# Side-chain swaps in a minibinder against a Pseudomonadaceae lysozyme

Target, a lysozyme from Pseudomonadaceae: MLLSKIRAAAIAPALALLPARMTSPQAEAMLLAIGLQESGLIHRRQIGGPARGLFQFEQGGGVRGVMRHPLSRSHALAVCTVQGVEPTEAAVHAALEHDDILAAAFARLLLWTDPAPLPAVGEVGKAWDLYLRTWRPGKPHRNRWDACYAQAMDALEVTA

Starting binder: QRFERRFSRAIEAQFRELDAAPDDPEPFVFYAFAIIRAMKLAMARRGPSPAFRRLLRRYAPRLERVQRKLAEYERRHPRTFRRLAREYEQR

Predicted starting complex, target first:
């Protein structure tokens, strides 16, 4: 129910803004798991902190990373153009609180900055390692990850 | 109004990146593909709206130059262009 709504309203439209090779079951697994881990796919504003959107981006962290990295910058600018968001780190960071499509697109682009192939669906340990490398969470809660990844797998199996 | 202004600021940033790209073909080609993709996606989502038609008219000469440069590059370097297109979006 909740995951199917987020997949239809945010993730699919976000992937449609990006080149076709960025759409895959592996990408959707990562986005669902990370969104669940970071915000439960519910909260878009960190109370008392700087993270914004369903994927909990920080301006000087993931936003800057996506907007400056050679592999993601051209795509990030195109996404900003289509979504009508000024292509500055501050404007993107502010927009992430209210634009779930922008948030999912930037999450996919952050994964794109990592040179490794996406883990196969079901490779929970490799998925965790990629999440750590790209989001660099302050408190890496592996037990939470296992639950979030299982929920992501259940959502993908229902629509498979 | 507000969408038009934000869209213009964003696409101007894309043109700035294209103009600043080194003569290395990968940056130029990728930024050119990104501008064309953004316009195609915007057209698909907003169709023949008056706001989008104004934006298209405003940027048409610059878009035409980008497409001519890509076509010229493809004629001179067809194998490299095909590899770059694959690397950008697997077309």
């Amino acid at each position: 129910m909740l995951l199917s709504k987020i997949r239809a309203a945010a993730i699919a439209p976000a992937l449609a803004l990006l080149p076709a090779r960025m759409t895959s079951p592996q990408a959707e697994a990562m986005l669902l798991a990370i969104g669940l881990q970071e915000s439960g796919l519910i909260h878009r504003r960190q109370i008392g902190g700087p993270a914004r959107g369903l994927f909990q981006f920080e301006q000087g962290g993931g936003v800057r990373g996506v907007m400056r990295h050679p592999l993601s910058r051209s795509h990030a600018l195109a996404v900003c153009t289509v979504q009508g968001v000024e292509p500055t780190e501050a404007a993107v960071h502010a927009a992430l609180e209210h634009d779930d499509i922008l948030a999912a697109a930037f999450a996919r682009l952050l994964l794109w900055t990592d040179p490794a192939p996406l883990p196969a669906v079901g490779e929970v340990g490799k998925a965790w390692d990629l999440y750590l490398r790209t989001w660099r969470p302050g408190k890496p809660h592996r037990n939470r990850w296992d639950a979030c990844y299982a929920q992501a797998m259940d959502a993908l199996e229902v629509t498979a | 109004q507000r969408f038009e202004r934000r869209f213009s600021r964003a696409i101007e940033a894309q043109f700035r990146e294209l103009d600043a790209a080194p003569d290395d073909p990968e940056p130029f080609v990728f930024y050119a593909f990104a501008i064309i993709r953004a316009m195609k996606l915007a057209m698909a989502r907003r169709g023949p709206s008056p706001a989008f038609r104004r934006l298209l008219r405003r940027y048409a000469p610059r878009l035409e130059r980008v497409q001519r440069k890509l076509a010229e590059y493809e004629r001179r370097h067809p194998r490299t262009f095909r590899r770059l297109a694959r690397e950008y979006e697997q077309r």

Nothing here is measured: all structures and all effects on binding are computed predictions.

## Ile11 to Met, Leu41 to Val

With Ile11 to Met in binder helix 1 and Leu41 to Val in helix 2, predicted binding is stronger. Met11 only grazes the target's Thr81, as Ile did. The shorter Val41 keeps the hydrophobic contact with target Val82 but gives up Leu17, which the binder's Arg45 now reaches. Binder Tyr31 also gains contact with target Arg73. Neither swap can be credited alone, and both carry forward.

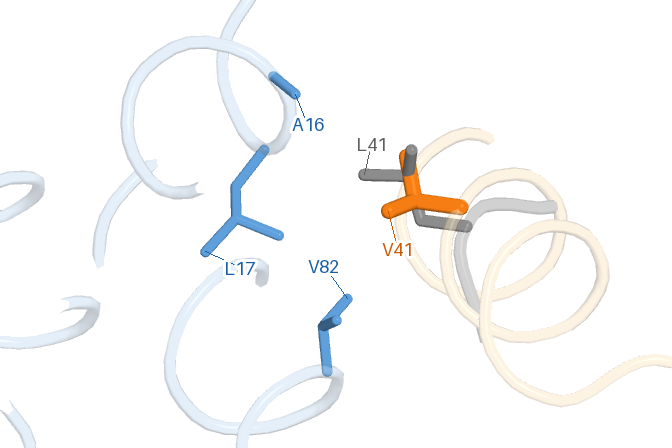
Leu41 to Val, with the old side chain in gray, the new one in orange and target Ala16, Leu17 and Val82 in blue. Throughout, dashed lines are the polar contacts of just the one model drawn; the text follows the consensus of the predictions, so the two can differ.

## Phe3 to Ile

Swapping Phe3 to Ile in helix 1 is predicted to destabilize the complex severely. Phe3 rests against Gly84 in a target loop, and the mutant has no reliable docked structure. A flat ring may cover the exposed backbone of a glycine better than a short, branched side chain can.

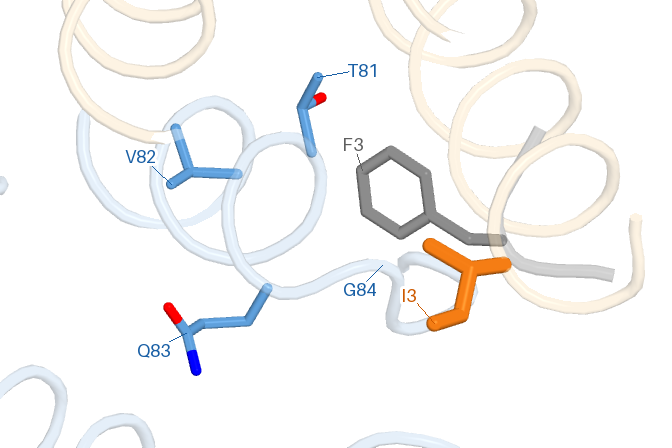
Phe3 to Ile beside target Thr81, Val82, Gln83 and Gly84.

## Ala13 to Tyr, Ala34 to Asn, Arg37 to Tyr

This mutant combines Ala13 to Tyr in helix 1 with Ala34 to Asn and Arg37 to Tyr in helix 2, and predicted binding is far weaker. Before the swaps, the two alanines sit against target Pro87 and Ser74, while Arg37 hydrogen-bonds to the target backbone from Ala16 to Leu18. Crowding and lost hydrogen bonds are both plausible, but the mutant cannot be placed with confidence and the causes cannot be separated.

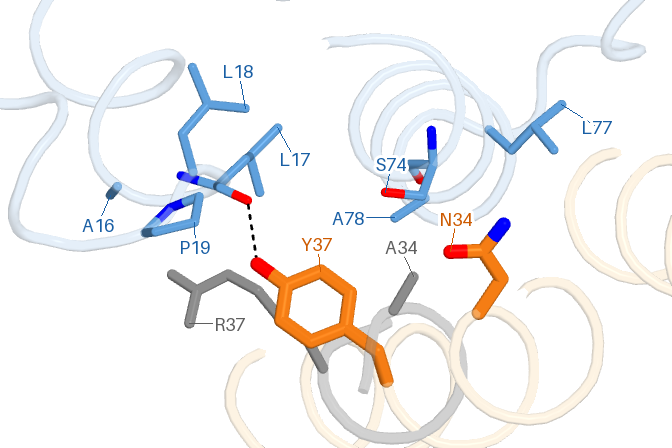
Arg37 to Tyr and Ala34 to Asn near target Ala16 to Pro19, Ser74, Leu77 and Ala78.

## Ala10 to Gly

Ala10 to Gly, in helix 1, is predicted to stabilize the complex relative to the best design so far. Ala10 touches target Cys80, Thr81 and Pro87; Gly10 instead makes a backbone hydrogen bond to Thr81. Binder Phe7 gains contact with target Val82, Met11 settles onto Thr81 and Tyr31 hydrogen-bonds to Arg73, though Phe3 leaves Gly84. Glycine usually costs helix stability, but here removing the methyl may let the helices sit closer. Gly10 is kept.

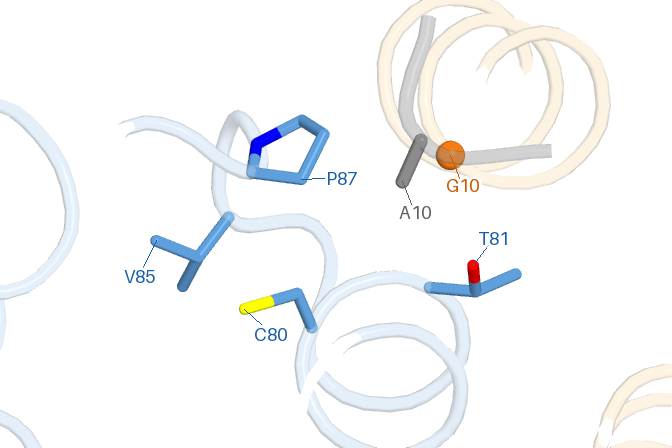
Ala10 to Gly facing target Cys80, Thr81, Val85 and Pro87.

## Arg9 to Phe, Ala34 to Phe, Glu87 to Gly

Predicted binding is much weaker with Arg9 to Phe in helix 1, Ala34 to Phe in helix 2 and Glu87 to Gly in helix 4. No dependable complex emerges. The swaps remove a positive charge next to target Glu86, put a ring where a methyl meets target Ser74, and strip a side chain that only brushes target Trp112. Ala34 may have little room to grow, though it is not changed alone.

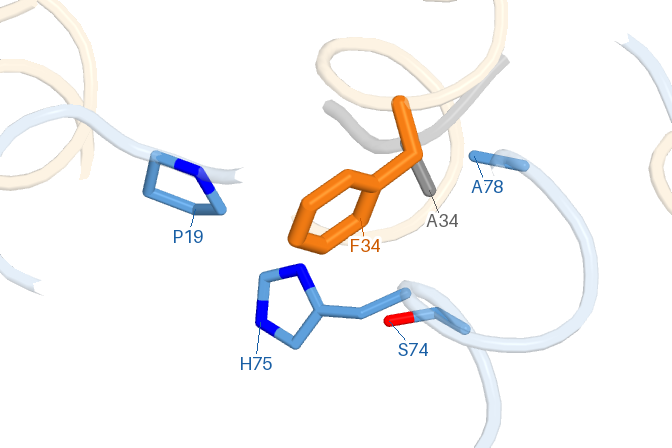
Ala34 to Phe near target Pro19, Ser74, His75 and Ala78.

## Arg6 to Asn, Gln14 to Leu

Two helix 1 swaps, Arg6 to Asn and Gln14 to Leu, give stronger predicted binding. Where Arg6 simply leans on target Gly84, Asn6 hydrogen-bonds to its backbone and also touches Val85 and Glu86. Leu14 gives up the glutamine's hydrogen bond to target Thr81 and its contact with Ala78, but stays on Leu77, a natural hydrophobic partner.

Elsewhere, binder Phe3 returns to Gly84 and Arg45 bonds to the Val82 backbone, while the Gly10 hydrogen bond and some packing by Phe7 and Ala38 disappear. Both swaps carry forward, with the credit undivided.

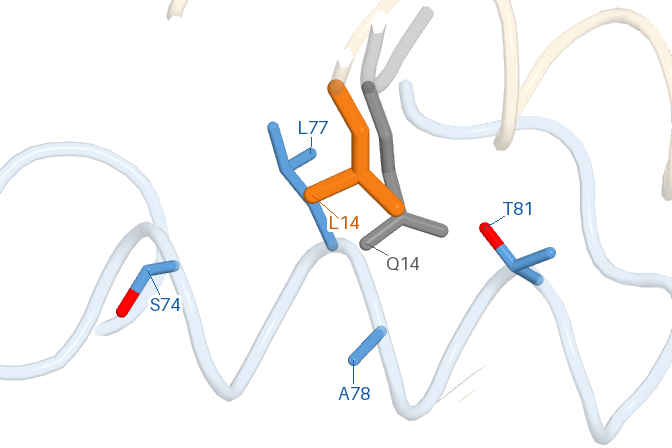
Gln14 to Leu beside target Ser74, Leu77, Ala78 and Thr81.

## Arg37 to Asn

On its own, Arg37 to Asn in helix 2 is predicted to destabilize the complex. Arginine hydrogen-bonds to the backbone of target Leu18 and lies along Leu18 and Pro19, whereas asparagine only skims Leu17, probably because it is too short. The binder's tail loosens too: Tyr88 loses its backbone hydrogen bond to target His75, and Glu89 leaves Pro19. Arg37 stays.

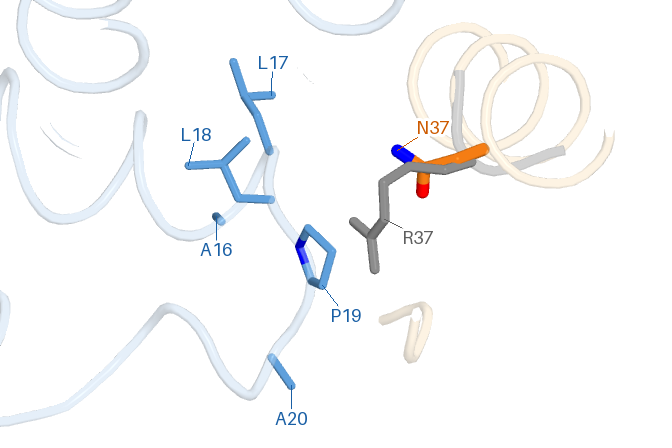
Arg37 to Asn opposite target Ala16 to Ala20.

## Arg9 to Lys, Glu26 to Arg, Phe30 to His

Predicted binding is stronger when Arg9 to Lys in helix 1 is joined by Glu26 to Arg and Phe30 to His in helix 2. Lys9 preserves the salt bridge to target Glu86 and the contact with Pro87. Glu26 scarcely reaches target Leu71, and Arg26 has no lasting partner. His30, like Phe, just brushes target Pro70, Leu71 and Ser74. Binder Ala38 regains Thr81, and Arg45 trades its Val82 hydrogen bond for contact with Leu17. These small shifts do not clearly explain the gain. All three swaps enter the best design so far.

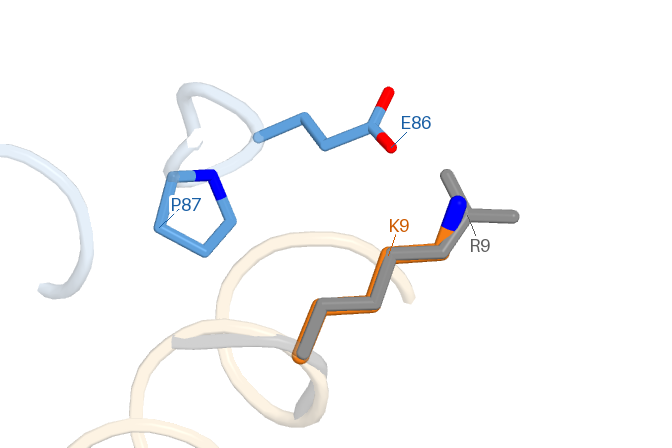
Arg9 to Lys beside target Glu86 and Pro87.

## Glu17 to Ala, Arg91 to His

Glu17 to Ala in helix 1, together with Arg91 to His at the binder's C-terminus, makes predicted binding weaker. Alanine cannot keep the salt bridge to target Arg73. Arg91 lies against target Leu71 and Trp112 and hydrogen-bonds to the Trp112 backbone, but His91 merely grazes Ala20. Neighboring Gln90 also leaves target Arg21. Either lost anchor could account for the decline.

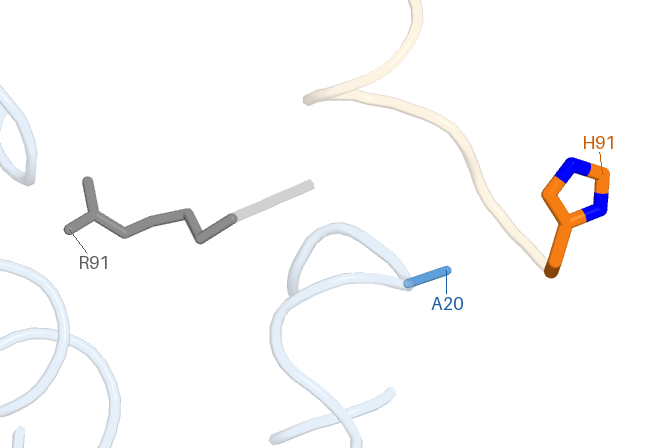
Arg91 to His near target Ala20, with the old binder laid onto the new pose.

## Glu17 to Asp, Ala38 to Tyr, Ala42 to Trp

Glu17 to Asp in helix 1, with Ala38 to Tyr and Ala42 to Trp in helix 2, is predicted to destabilize the complex greatly. No trustworthy binding arrangement is found. Ala38 fits against target Ala78 and Thr81, and Ala42 sits just off Val82, so large rings here likely collide with the target helix. Asp17 keeps its charge but may fall short of target Arg73.

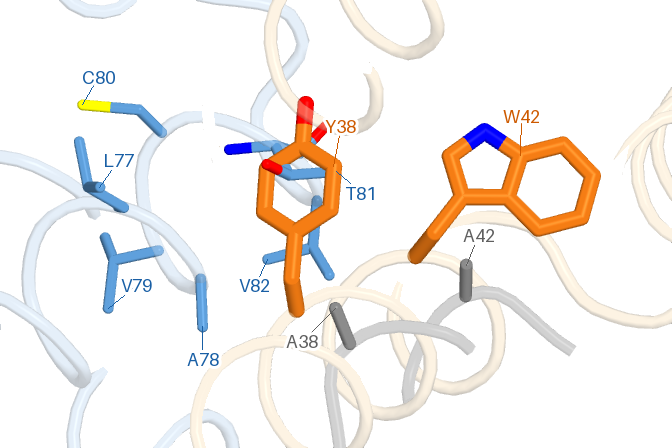
Ala38 to Tyr and Ala42 to Trp against target Leu77 to Val82, with the mutant laid onto the earlier design's pose.

## Gly10 to Ile

Predicted binding is far weaker after the single swap Gly10 to Ile in helix 1. Gly10 makes only glancing contact with target Thr81 and Pro87, yet the mutant has no convincing docked structure. Since glycine also outperforms alanine here, the likely reading is that this gap is too tight to fill.

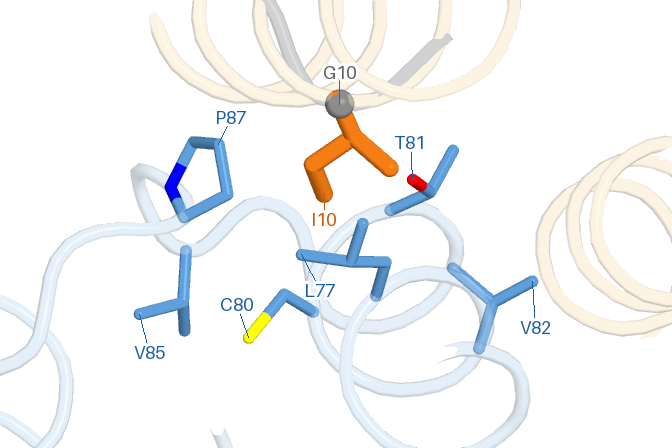
Gly10 to Ile near target Cys80, Thr81, Val85 and Pro87, with the mutant laid onto the earlier design's pose.

## Tyr31 to Phe

Tyr31 to Phe, in helix 2, leaves predicted binding essentially unchanged. Both rings lie against target Arg73 and Ser74, which suggests that the hydroxyl adds little despite its occasional hydrogen bond to Arg73. The best design so far keeps Tyr31.

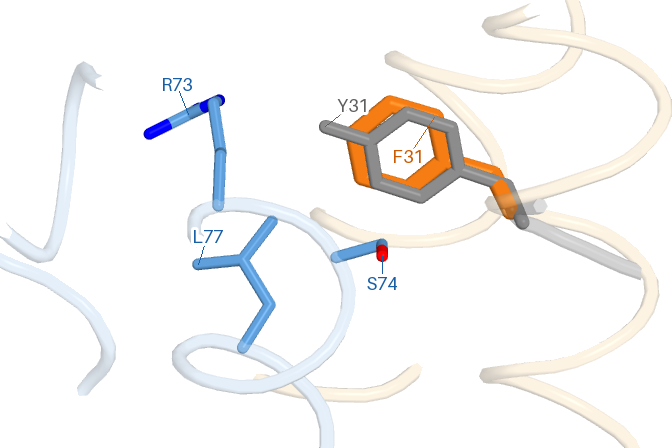
Tyr31 to Phe beside target Arg73, Ser74 and Leu77.

## Asn6 to Lys, Phe7 to Leu

Pairing Asn6 to Lys with Phe7 to Leu in helix 1 is predicted to destabilize the complex markedly. Lys6 still touches target Gly84 but loses the backbone hydrogen bond and the contacts with Val85 and Glu86. Leu7 stays on target Thr81 with a smaller surface than Phe. Binder Gly10 regains its hydrogen bond to Thr81, while Glu17 packs less against Arg73. These changes only partly explain so large a drop.

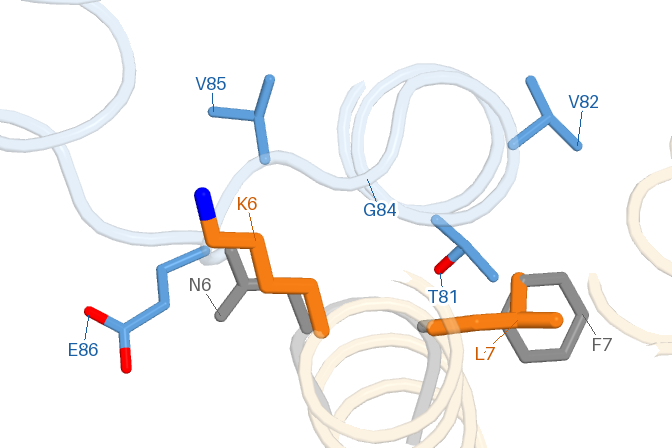
Asn6 to Lys and Phe7 to Leu near target Thr81, Val82, Gly84, Val85 and Glu86.

## Asn6 to Met, Tyr88 to Phe

With Asn6 to Met in helix 1 and Tyr88 to Phe in helix 4, predicted binding holds about level. Met6 touches target Gly84 and Glu86 without a hydrogen bond, and binder Phe7 gains Val82. The Asn6 bond therefore looks dispensable, so its loss alone is unlikely to explain the previous mutant. Phe88 retains the contacts with target Pro19 and His75, including a backbone hydrogen bond that needs no hydroxyl. Neither swap is kept.

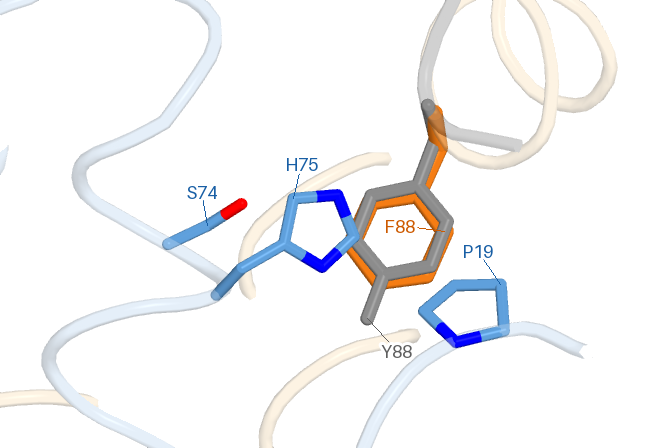
Tyr88 to Phe beside target Pro19, Ser74 and His75.

## Arg37 to Leu, Glu89 to Pro, Arg91 to Gln

Predicted binding is weaker for Arg37 to Leu in helix 2 combined with Glu89 to Pro and Arg91 to Gln in the tail. Leu37 cannot hydrogen-bond to the target backbone and only brushes Leu17 and Ala78. Residue 89 shifts from target Pro19 to Leu18, and Gln91 holds neither Leu71 nor Trp112. New contacts, including a backbone hydrogen bond from binder Glu87 to target Ala20, apparently do not make up for the two arginines.

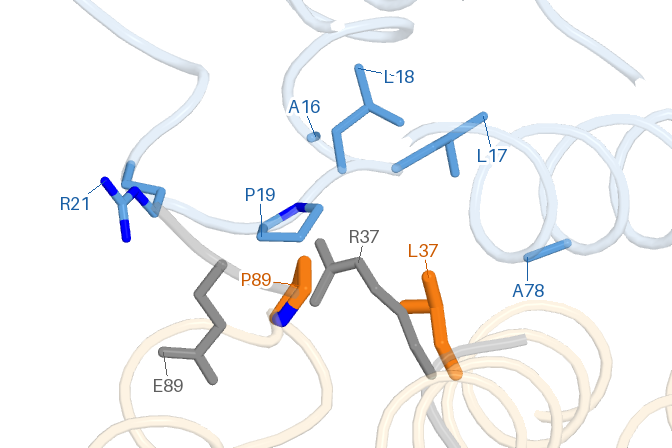
Arg37 to Leu and Glu89 to Pro near target Ala16 to Pro19, Arg21 and Ala78.

## Arg37 to Ile, Val41 to Ile

The helix 2 swaps Arg37 to Ile and Val41 to Ile are predicted neither to stabilize nor to destabilize the complex appreciably. Ile37 loses the backbone hydrogen bonds and has no steady partner, but Ile41 reaches target Leu17 as well as Val82. Binder Arg45 and Tyr88 gain hydrogen bonds to target Val82 and His75. These gains may offset the loss, so Arg37 appears useful but replaceable. Neither swap carries forward.

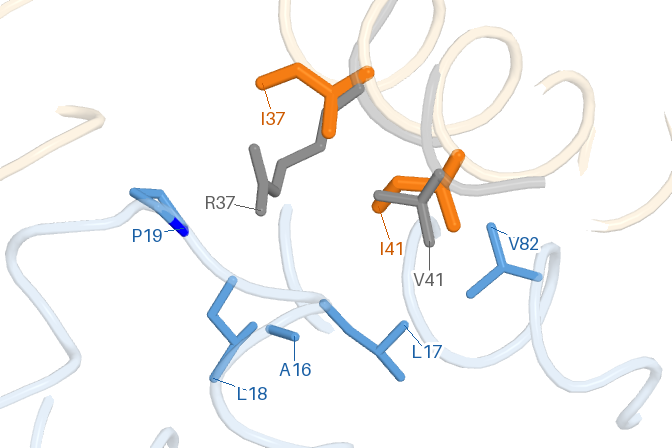
Val41 to Ile and Arg37 to Ile near target Ala16 to Pro19 and Val82.

## Phe3 to Tyr, Gln90 to Glu

Phe3 to Tyr in helix 1 and Gln90 to Glu in the tail leave predicted binding about the same. Tyr3 keeps a ring on target Gly84, adds contact with Val82 and Gln83, and hydrogen-bonds to the Val82 backbone. Glu90 turns a hydrogen bond with target Arg21 into a salt bridge. Polar groups give up water to form such bonds, which may explain the lack of gain. Both swaps are set aside.

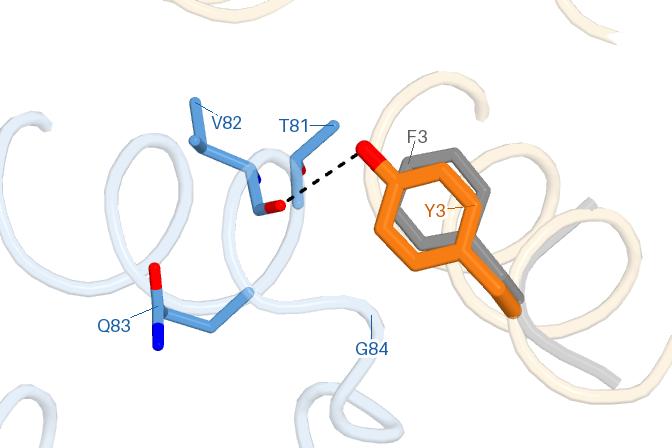
Phe3 to Tyr beside target Thr81, Val82, Gln83 and Gly84.

## The final design

The best design overall carries Arg6 to Asn, Arg9 to Lys, Ala10 to Gly, Ile11 to Met, Gln14 to Leu, Glu26 to Arg, Phe30 to His and Leu41 to Val. Its predicted binding is far stronger than that of the starting binder, and its interface is modelled with confidence.

Final binder: QRFERNFSKGMEALFRELDAAPDDPRPFVHYAFAIIRAMKVAMARRGPSPAFRRLLRRYAPRLERVQRKLAEYERRHPRTFRRLAREYEQR

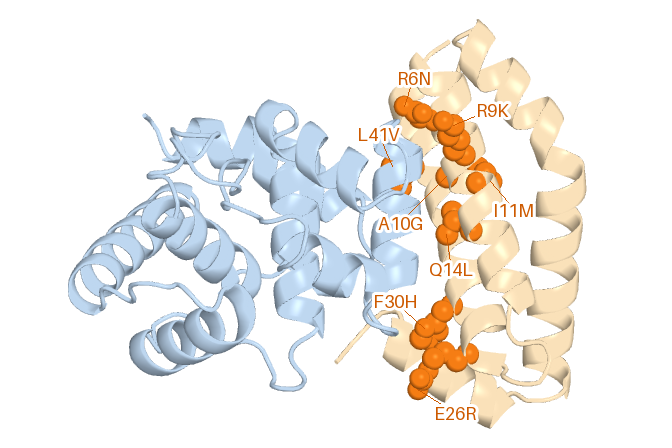
The final complex, with the target in pale blue, the binder in pale orange and side chains that differ from the start as orange spheres.

## What this target wants

The predictions favor a close fit of binder helices 1 and 2 around the target helix running from Arg73 to Gln83. That means glycine at binder position 10 and, on evidence from combined swaps only, alanine at 13, 34, 38 and 42. Around these, they favor hydrophobic side chains: Phe7 and Met11 on target Thr81, Leu14 on Leu77 and Val41 on Val82. Aromatic rings suit binder positions 3, 31 and 88, facing target Gly84, Arg73 and Pro19 respectively, with the hydroxyl apparently optional.

At the edges, the favored design pairs a positive residue at 9 with target Glu86 and a glutamate at 17 with target Arg73. Asn or Met serves at 6. Long arginines at binder positions 37, 45 and 91 reach the target's Ala16 to Leu18 backbone, Gln83 and the Trp112 backbone.

The predictions argue against bulk at the tight positions, isoleucine at 3, the pairing of Lys6 with Leu7, and shortening Arg37 or Arg91 without compensating contacts.